The target is an ArsR family transcriptional regulator.

Target sequence: MRSASARHPEPIRREPRFRYSLPMASTEDPAPVSADVEALLRNPEGNLEAISETADLFKALATPSRLKMLLVLAHGEATVTHIVESTGLSQPLVSQHLKFLRGLHLVGVNRIGREAYYSLKDDHVAHIILDALAHTVELHEH

Starting minibinder sequence: SDDELAASLRRYLRGFVEDGPEGLIARWIILDNLGNPRIKAIAREYFSERDDEDSREMLAAVEA

The two are predicted to dock like this:
Amino acid sequence: MRSASARHPEPIRREPRFRYSLPMASTEDPAPVSADVEALLRNPEGNLEAISETADLFKALATPSRLKMLLVLAHGEATVTHIVESTGLSQPLVSQHLKFLRGLHLVGVNRIGREAYYSLKDDHVAHIILDALAHTVELHEH
Amino acid sequence: SDDELAASLRRYLRGFVEDGPEGLIARWIILDNLGNPRIKAIAREYFSERDDEDSREMLAAVEA
Repeated sequence: MRSASARHPEPIRREPRFRYSLPMASTEDPAPVSADVEALLRNPEGNLEAISETADLFKALATPSRLKMLLVLAHGEATVTHIVESTGLSQPLVSQHLKFLRGLHLVGVNRIGREAYYSLKDDHVAHIILDALAHTVELHEH
Repeated sequence: SDDELAASLRRYLRGFVEDGPEGLIARWIILDNLGNPRIKAIAREYFSERDDEDSREMLAAVEA
């Protein structure tokens, strides 16, 4: 009848699948920005808190260790062990960066049994990181 | 400056709660300045006298 997978949590992905659409996978025009963002484009002083919080986001992304970890998470959910193996960072350092990123609401955690699986909270952070890396790679191609 | 950074870290550590706003900032300062011996010394001083798992983990991160 119906597949058993409809009644169980889906298995944690092991394959390299991006949770987020990559720019190269889409050639469509970007979605229109929200009315709130359009208002900021016309008058950046109209919401200085949003500007300040955006600057804090970029500061949080500007550490190579955190950037490596966030790139791993852009591929999909990961455990601490997976992040350690992929980045070469020590486990205590990975754990401390994850606590920081969770405090900023950039990373979430889902506990299944004894395992904690970390993921990016939304698509925006992933797209910012991947676009910045694509830009950097393209600079070196010329 | 180093003096301002160290003073800021000490200020945020005085209000440190693991999941609180001062804790977030203190953790940020430490993690971004692991190459700075003065920041590492302040972190060691604070976390070495605590018994919780987060403190032991932070000390291990600082010493790695």

All structures and binding effects described here are computed predictions rather than measurements.

With Y12R, the binder is predicted to rank above the starting design. Position 12 lies in the binder's first helix, where neither tyrosine nor arginine keeps a steady contact with the target. The pose shifts, but the contacts do not explain the gain. The change is kept.

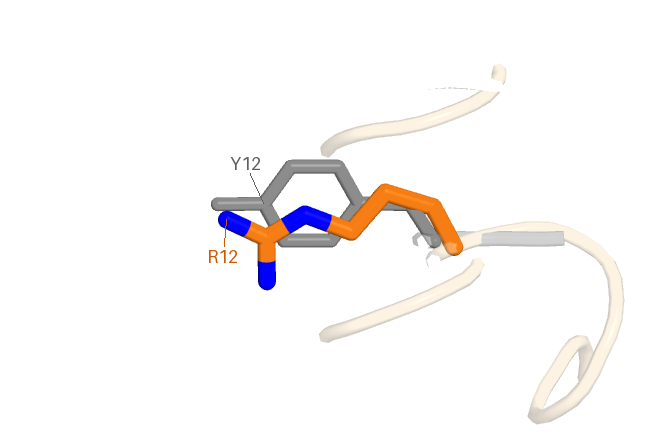
Y12R, with the old side chain gray and the new one orange; target residues, blue in close-ups, are too distant to appear here. In every panel, a dashed line is a polar contact in that particular model; some don't hold up in repeat predictions, and the text doesn't count them.

The modeled complex suggests that W28Q tightens binding relative to the best design so far. In the binder's second helix, Trp28 rests against the target's Lys59 and Phe100, whereas Gln28 touches only Phe100. The smaller, polar side chain may let the helix settle better, since the pose shifts again. This change is also carried forward.

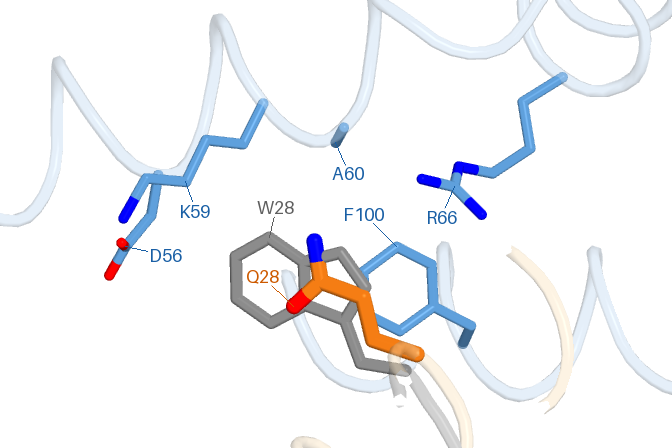
W28Q beside target Asp56, Lys59, Ala60, Arg66 and Phe100.

If the binder carries L24V, it is expected to bind about as strongly as the best design so far. Both side chains meet the target's Phe100, Gly103 and Leu104 from the second helix, so this nonpolar patch appears to accept either. Leu24 stays.

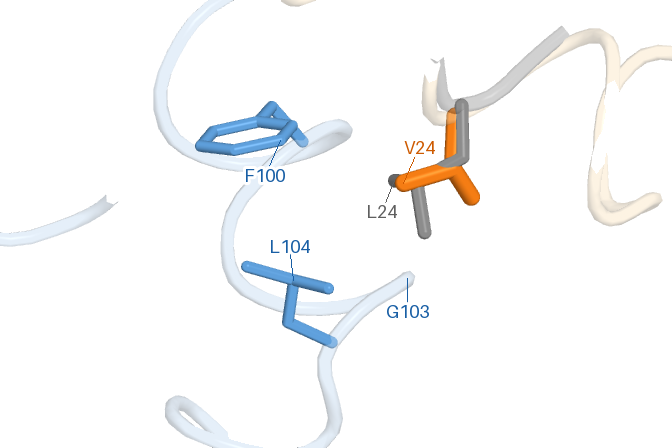
L24V with target Phe100, Gly103 and Leu104.

Predicted binding by the R27Y mutant falls far behind that of the best design so far. Arg27, in the second helix, hydrogen-bonds to the target's Gln96 and lies against Phe100 and Lys99, despite sharing the lysine's positive charge. Tyr27 touches and hydrogen-bonds to Lys99 but gives up the other partners. The binder's Asp54 also loses its bond to target Gln96, and its Ala61 leaves target Leu93. Arginine's reach and hydrogen bonding apparently outweigh the charge repulsion.

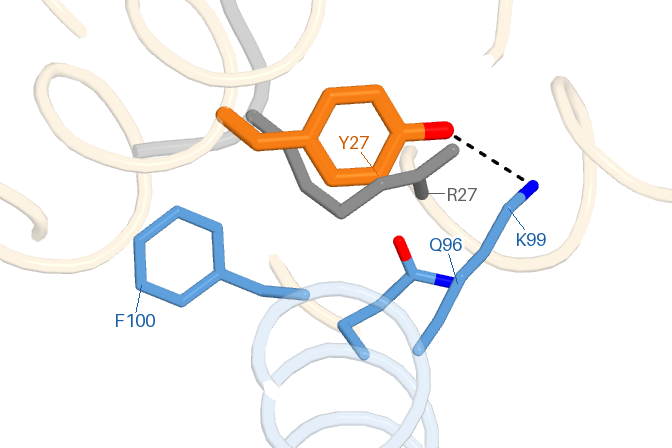
R27Y near target Gln96, Lys99 and Phe100.

The combined effect of Q28N, D32N and D54E is a large drop in predicted binding. Asn28 keeps the contact with target Phe100 and adds a hydrogen bond to Arg66. Neutral Asn32, also in the second helix, still bonds to target Thr63 but loses aspartate's salt bridge to Arg66. In the fourth helix, Glu54 retains the salt bridge to target Lys99 but not the close packing there or the bond to Gln96. The lost polar links may matter, though no single change can be blamed.

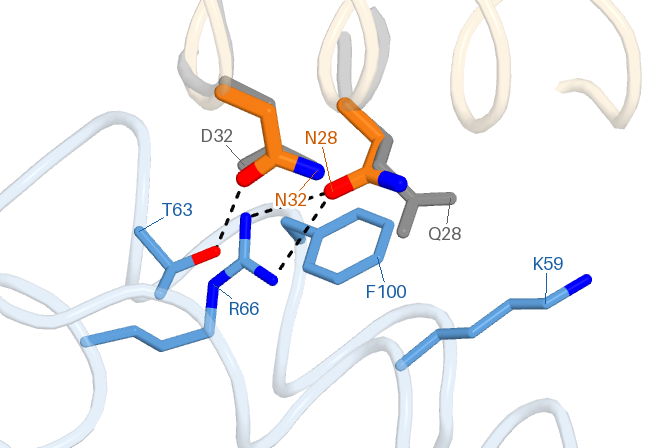
Q28N and D32N among target Lys59, Thr63, Arg66 and Phe100.

After L31K, the predicted affinity is far lower. Leu31 sits in the second helix against the target's Gln96 and His97, and the mutant cannot be placed reliably on the target. A charged side chain may be poorly tolerated in this close fit.

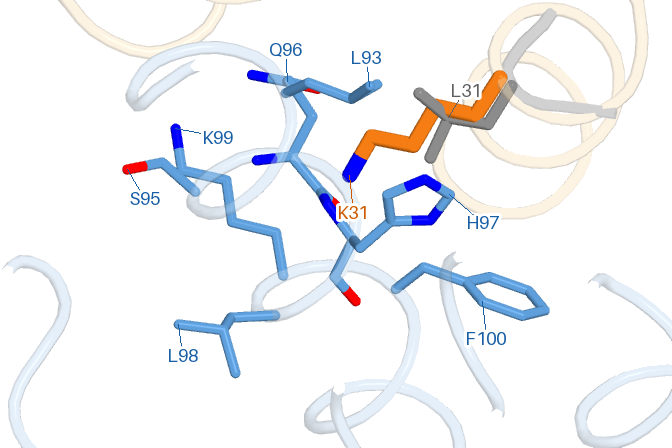
L31K laid onto the earlier design's pose, with target Leu93 and Ser95 through Phe100.

With E18R, L24G and R27W, the binder likely ranks far below the best design so far, and its position on the target becomes uncertain. The changes remove the acid that pairs with target Lys99 from the binder's loop, the leucine covering the Phe100 patch, and the arginine that bonds to Gln96. Their effects cannot be separated.

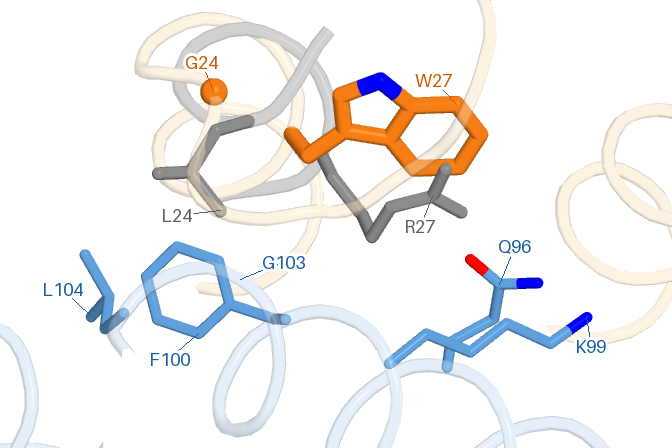
R27W and L24G with target Gln96, Lys99, Phe100, Gly103 and Leu104.

Modeling suggests that R27V greatly loosens binding, and no dependable arrangement of the complex emerges. Valine is short and cannot reproduce arginine's hydrogen bond to target Gln96. Like the tyrosine result, this points to a need for a long, flexible donor here.

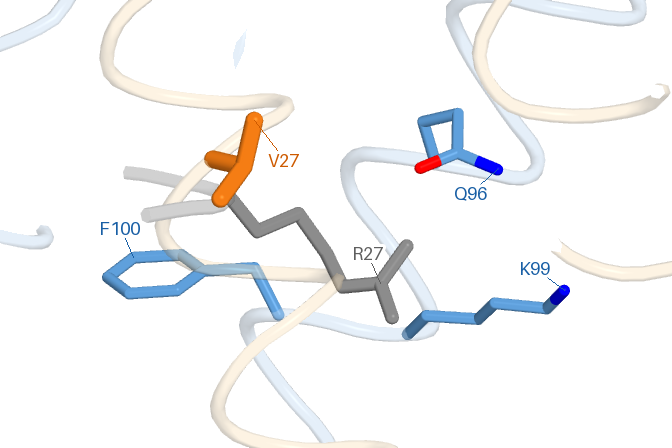
R27V superimposed on the earlier design's pose, beside target Gln96, Lys99 and Phe100.

Given L31F, the binder is expected to bind much less strongly, again with no reliable placement. Phenylalanine is nonpolar like leucine, but its rigid ring may not fit against target Gln96 and His97. Together with the lysine result, this suggests that both shape and nonpolar character count at position 31.

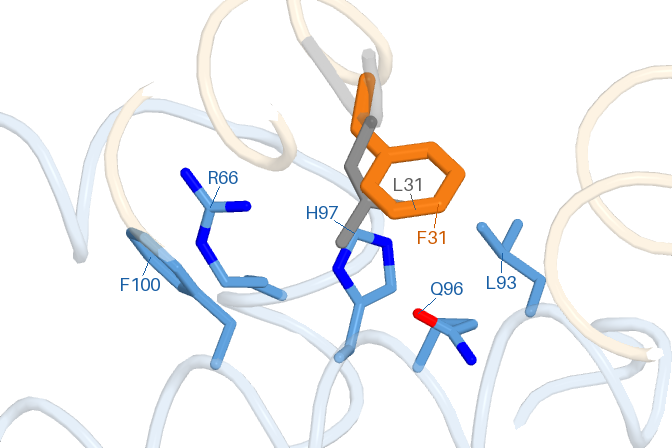
L31F amid target Arg66, Leu93, Gln96, His97 and Phe100.

Computed binding by the mutant with E18M, M58Q and A61F trails the best design so far by a wide margin. Methionine cannot form Glu18's salt bridge to target Lys99. In the fourth helix, a polar residue replaces Met58 against target Gln96, and a large ring replaces Ala61 against Pro92 and Leu93. The modeled complex is too uncertain to show which change is responsible.

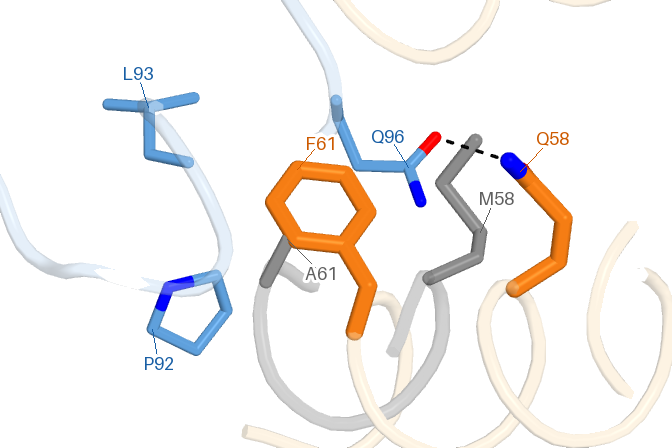
A61F and M58Q near target Pro92, Leu93 and Gln96.

What Q28A does to predicted binding is reduce it. Alanine still touches target Phe100, so a lost partner does not explain the result. Since glutamine outperforms both alanine and tryptophan, an intermediate size may fill this space best.

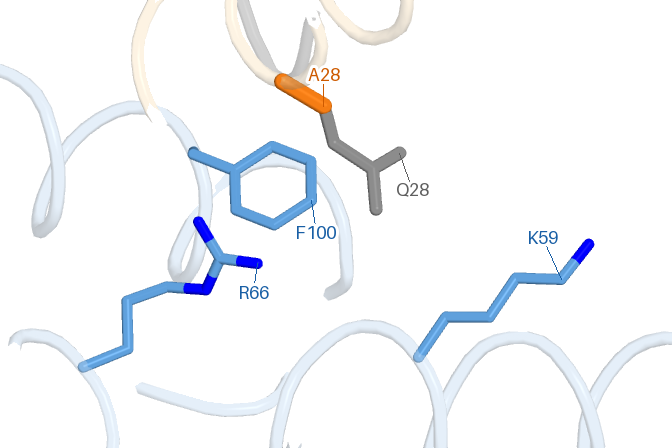
Q28A with target Lys59, Arg66 and Phe100.

After E57D, the modeled affinity is lower. From the fourth helix, Glu57 hydrogen-bonds to the target's Gln96 and forms a salt bridge with Lys99. Asp57 has the same charge but only grazes Pro92 and Gln96, probably because it is a methylene too short to make those bonds.

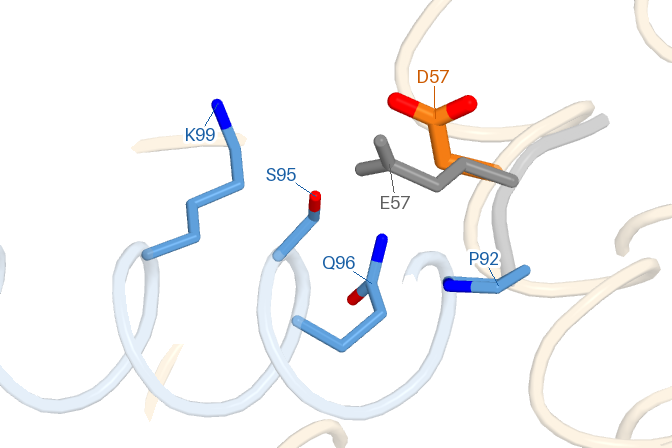
E57D facing target Pro92, Ser95, Gln96 and Lys99.

With M58A, the binder is predicted to rank below the best design so far. Met58 lies against target Gln96, which alanine hardly reaches. The binder's Leu34 and Ala61 gain contacts with target Leu93 and Gln96, respectively, but these apparently do not replace the cover that methionine provides.

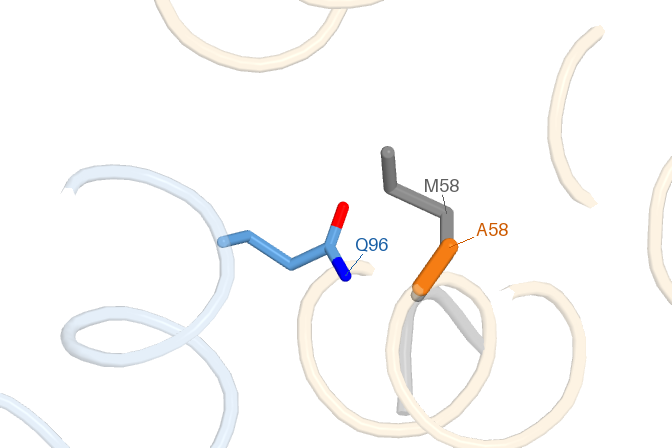
M58A beside target Gln96.

The model suggests that E18R alone loosens binding. The salt bridge from the binder's loop to target Lys99 disappears, and Arg18 finds no lasting partner. The binder's Asp54 also fits less closely against Lys99, although its Leu34 gains contact with target Leu93. The lysine appears to favor an acidic neighbor here.

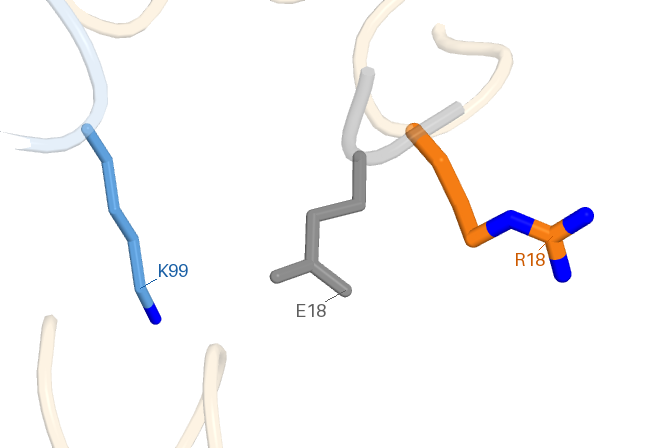
E18R and target Lys99.

If the binder receives Q28K, D54F and E57L, it is expected to bind far less strongly, and its docking becomes unreliable. Lys28 brings positive charge near the target's Lys59 and Arg66, while Phe54 and Leu57 replace acids that bond to Gln96 and Lys99. Any of these changes could contribute.

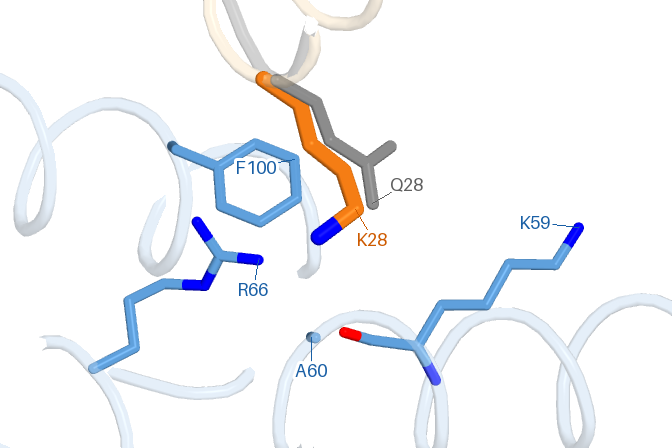
Q28K placed on the earlier design's pose, with target Lys59, Ala60, Arg66 and Phe100.

Predicted binding by the E18Y mutant is far weaker than that of the best design so far. Tyr18 trades the salt bridge for packing against target Lys99 and a hydrogen bond to Gln96, while the binder's Arg27 loses its hold on both residues. The ring may displace that arginine, which would explain why tyrosine costs more than E18R does. New contacts from binder Leu31 to target Phe100 and from Ala61 to Gln96 do not compensate.

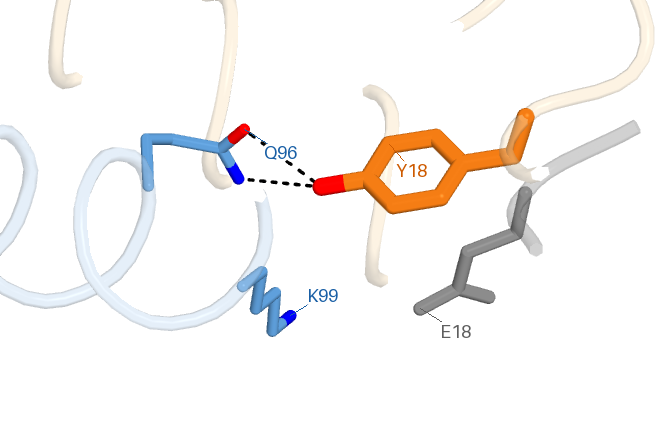
E18Y near target Gln96 and Lys99.

The joint effect of E22D, L34Y and A61I is to improve predicted binding. Position 22, in the second helix, has no steady target contact before or after. In a binder loop, Tyr34 settles against target Leu93, which leucine only brushed. Ile61 keeps alanine's contacts with Pro92 and Leu93 and also reaches Gln96. Elsewhere, binder Glu57 lies closer against target Gln96, Asp54 no longer rests on Lys99, and Arg27's charge moves away from that lysine. Fuller coverage around Leu93 is a plausible cause, but no change is isolated. All three are kept.

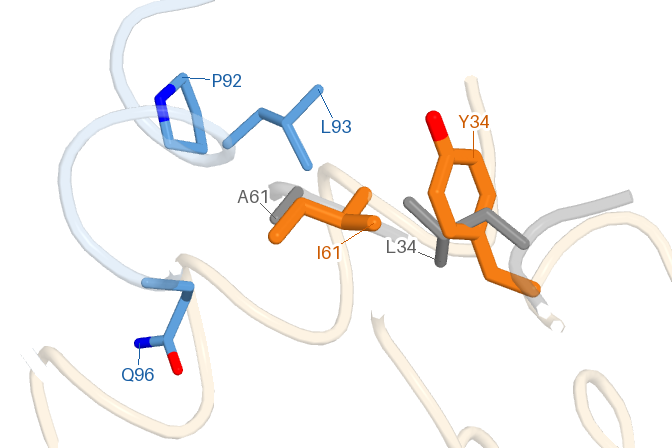
A61I and L34Y against target Pro92, Leu93 and Gln96.

The best design overall combines Y12R, E22D, W28Q, L34Y and A61I. It is predicted to bind far better than the starting design, and its interface is modeled with confidence.

Final sequence: SDDELAASLRRRLRGFVEDGPDGLIARQIILDNYGNPRIKAIAREYFSERDDEDSREMLAIVEA

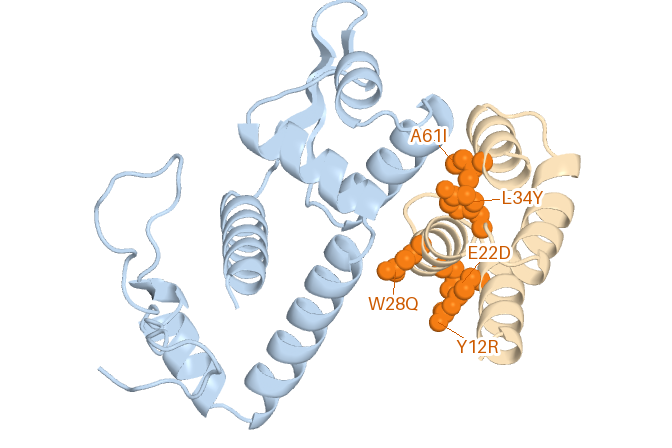
The final complex, with the target pale blue, the binder pale orange and side chains that differ from the start as orange spheres.

The predictions favor a binder whose second and fourth helices surround the target's Gln96 and Lys99 with hydrogen-bonding and acidic side chains. Arg27 bonds to Gln96, while Asp54 and the full-length Glu57 engage both residues. Glutamate is also preferred at binder position 18, although its salt bridge is not evident in the final complex. The binder's Asp32 links to target Thr63 and Arg66, but it and Asp54 are changed only alongside other residues, so their individual value is less certain.

Around this polar center, the predictions favor well-fitted packing: leucine or valine at binder position 24 and mid-sized glutamine at 28 against target Phe100, leucine at 31 against Gln96 and His97, and methionine at 58 against Gln96. Tyr34 and Ile61 over target Leu93 are favored as part of a combination. The predictions disfavor replacing Arg27, putting lysine or phenylalanine at 31, putting arginine or tyrosine at 18, and shortening Gln28, Glu57 or Met58.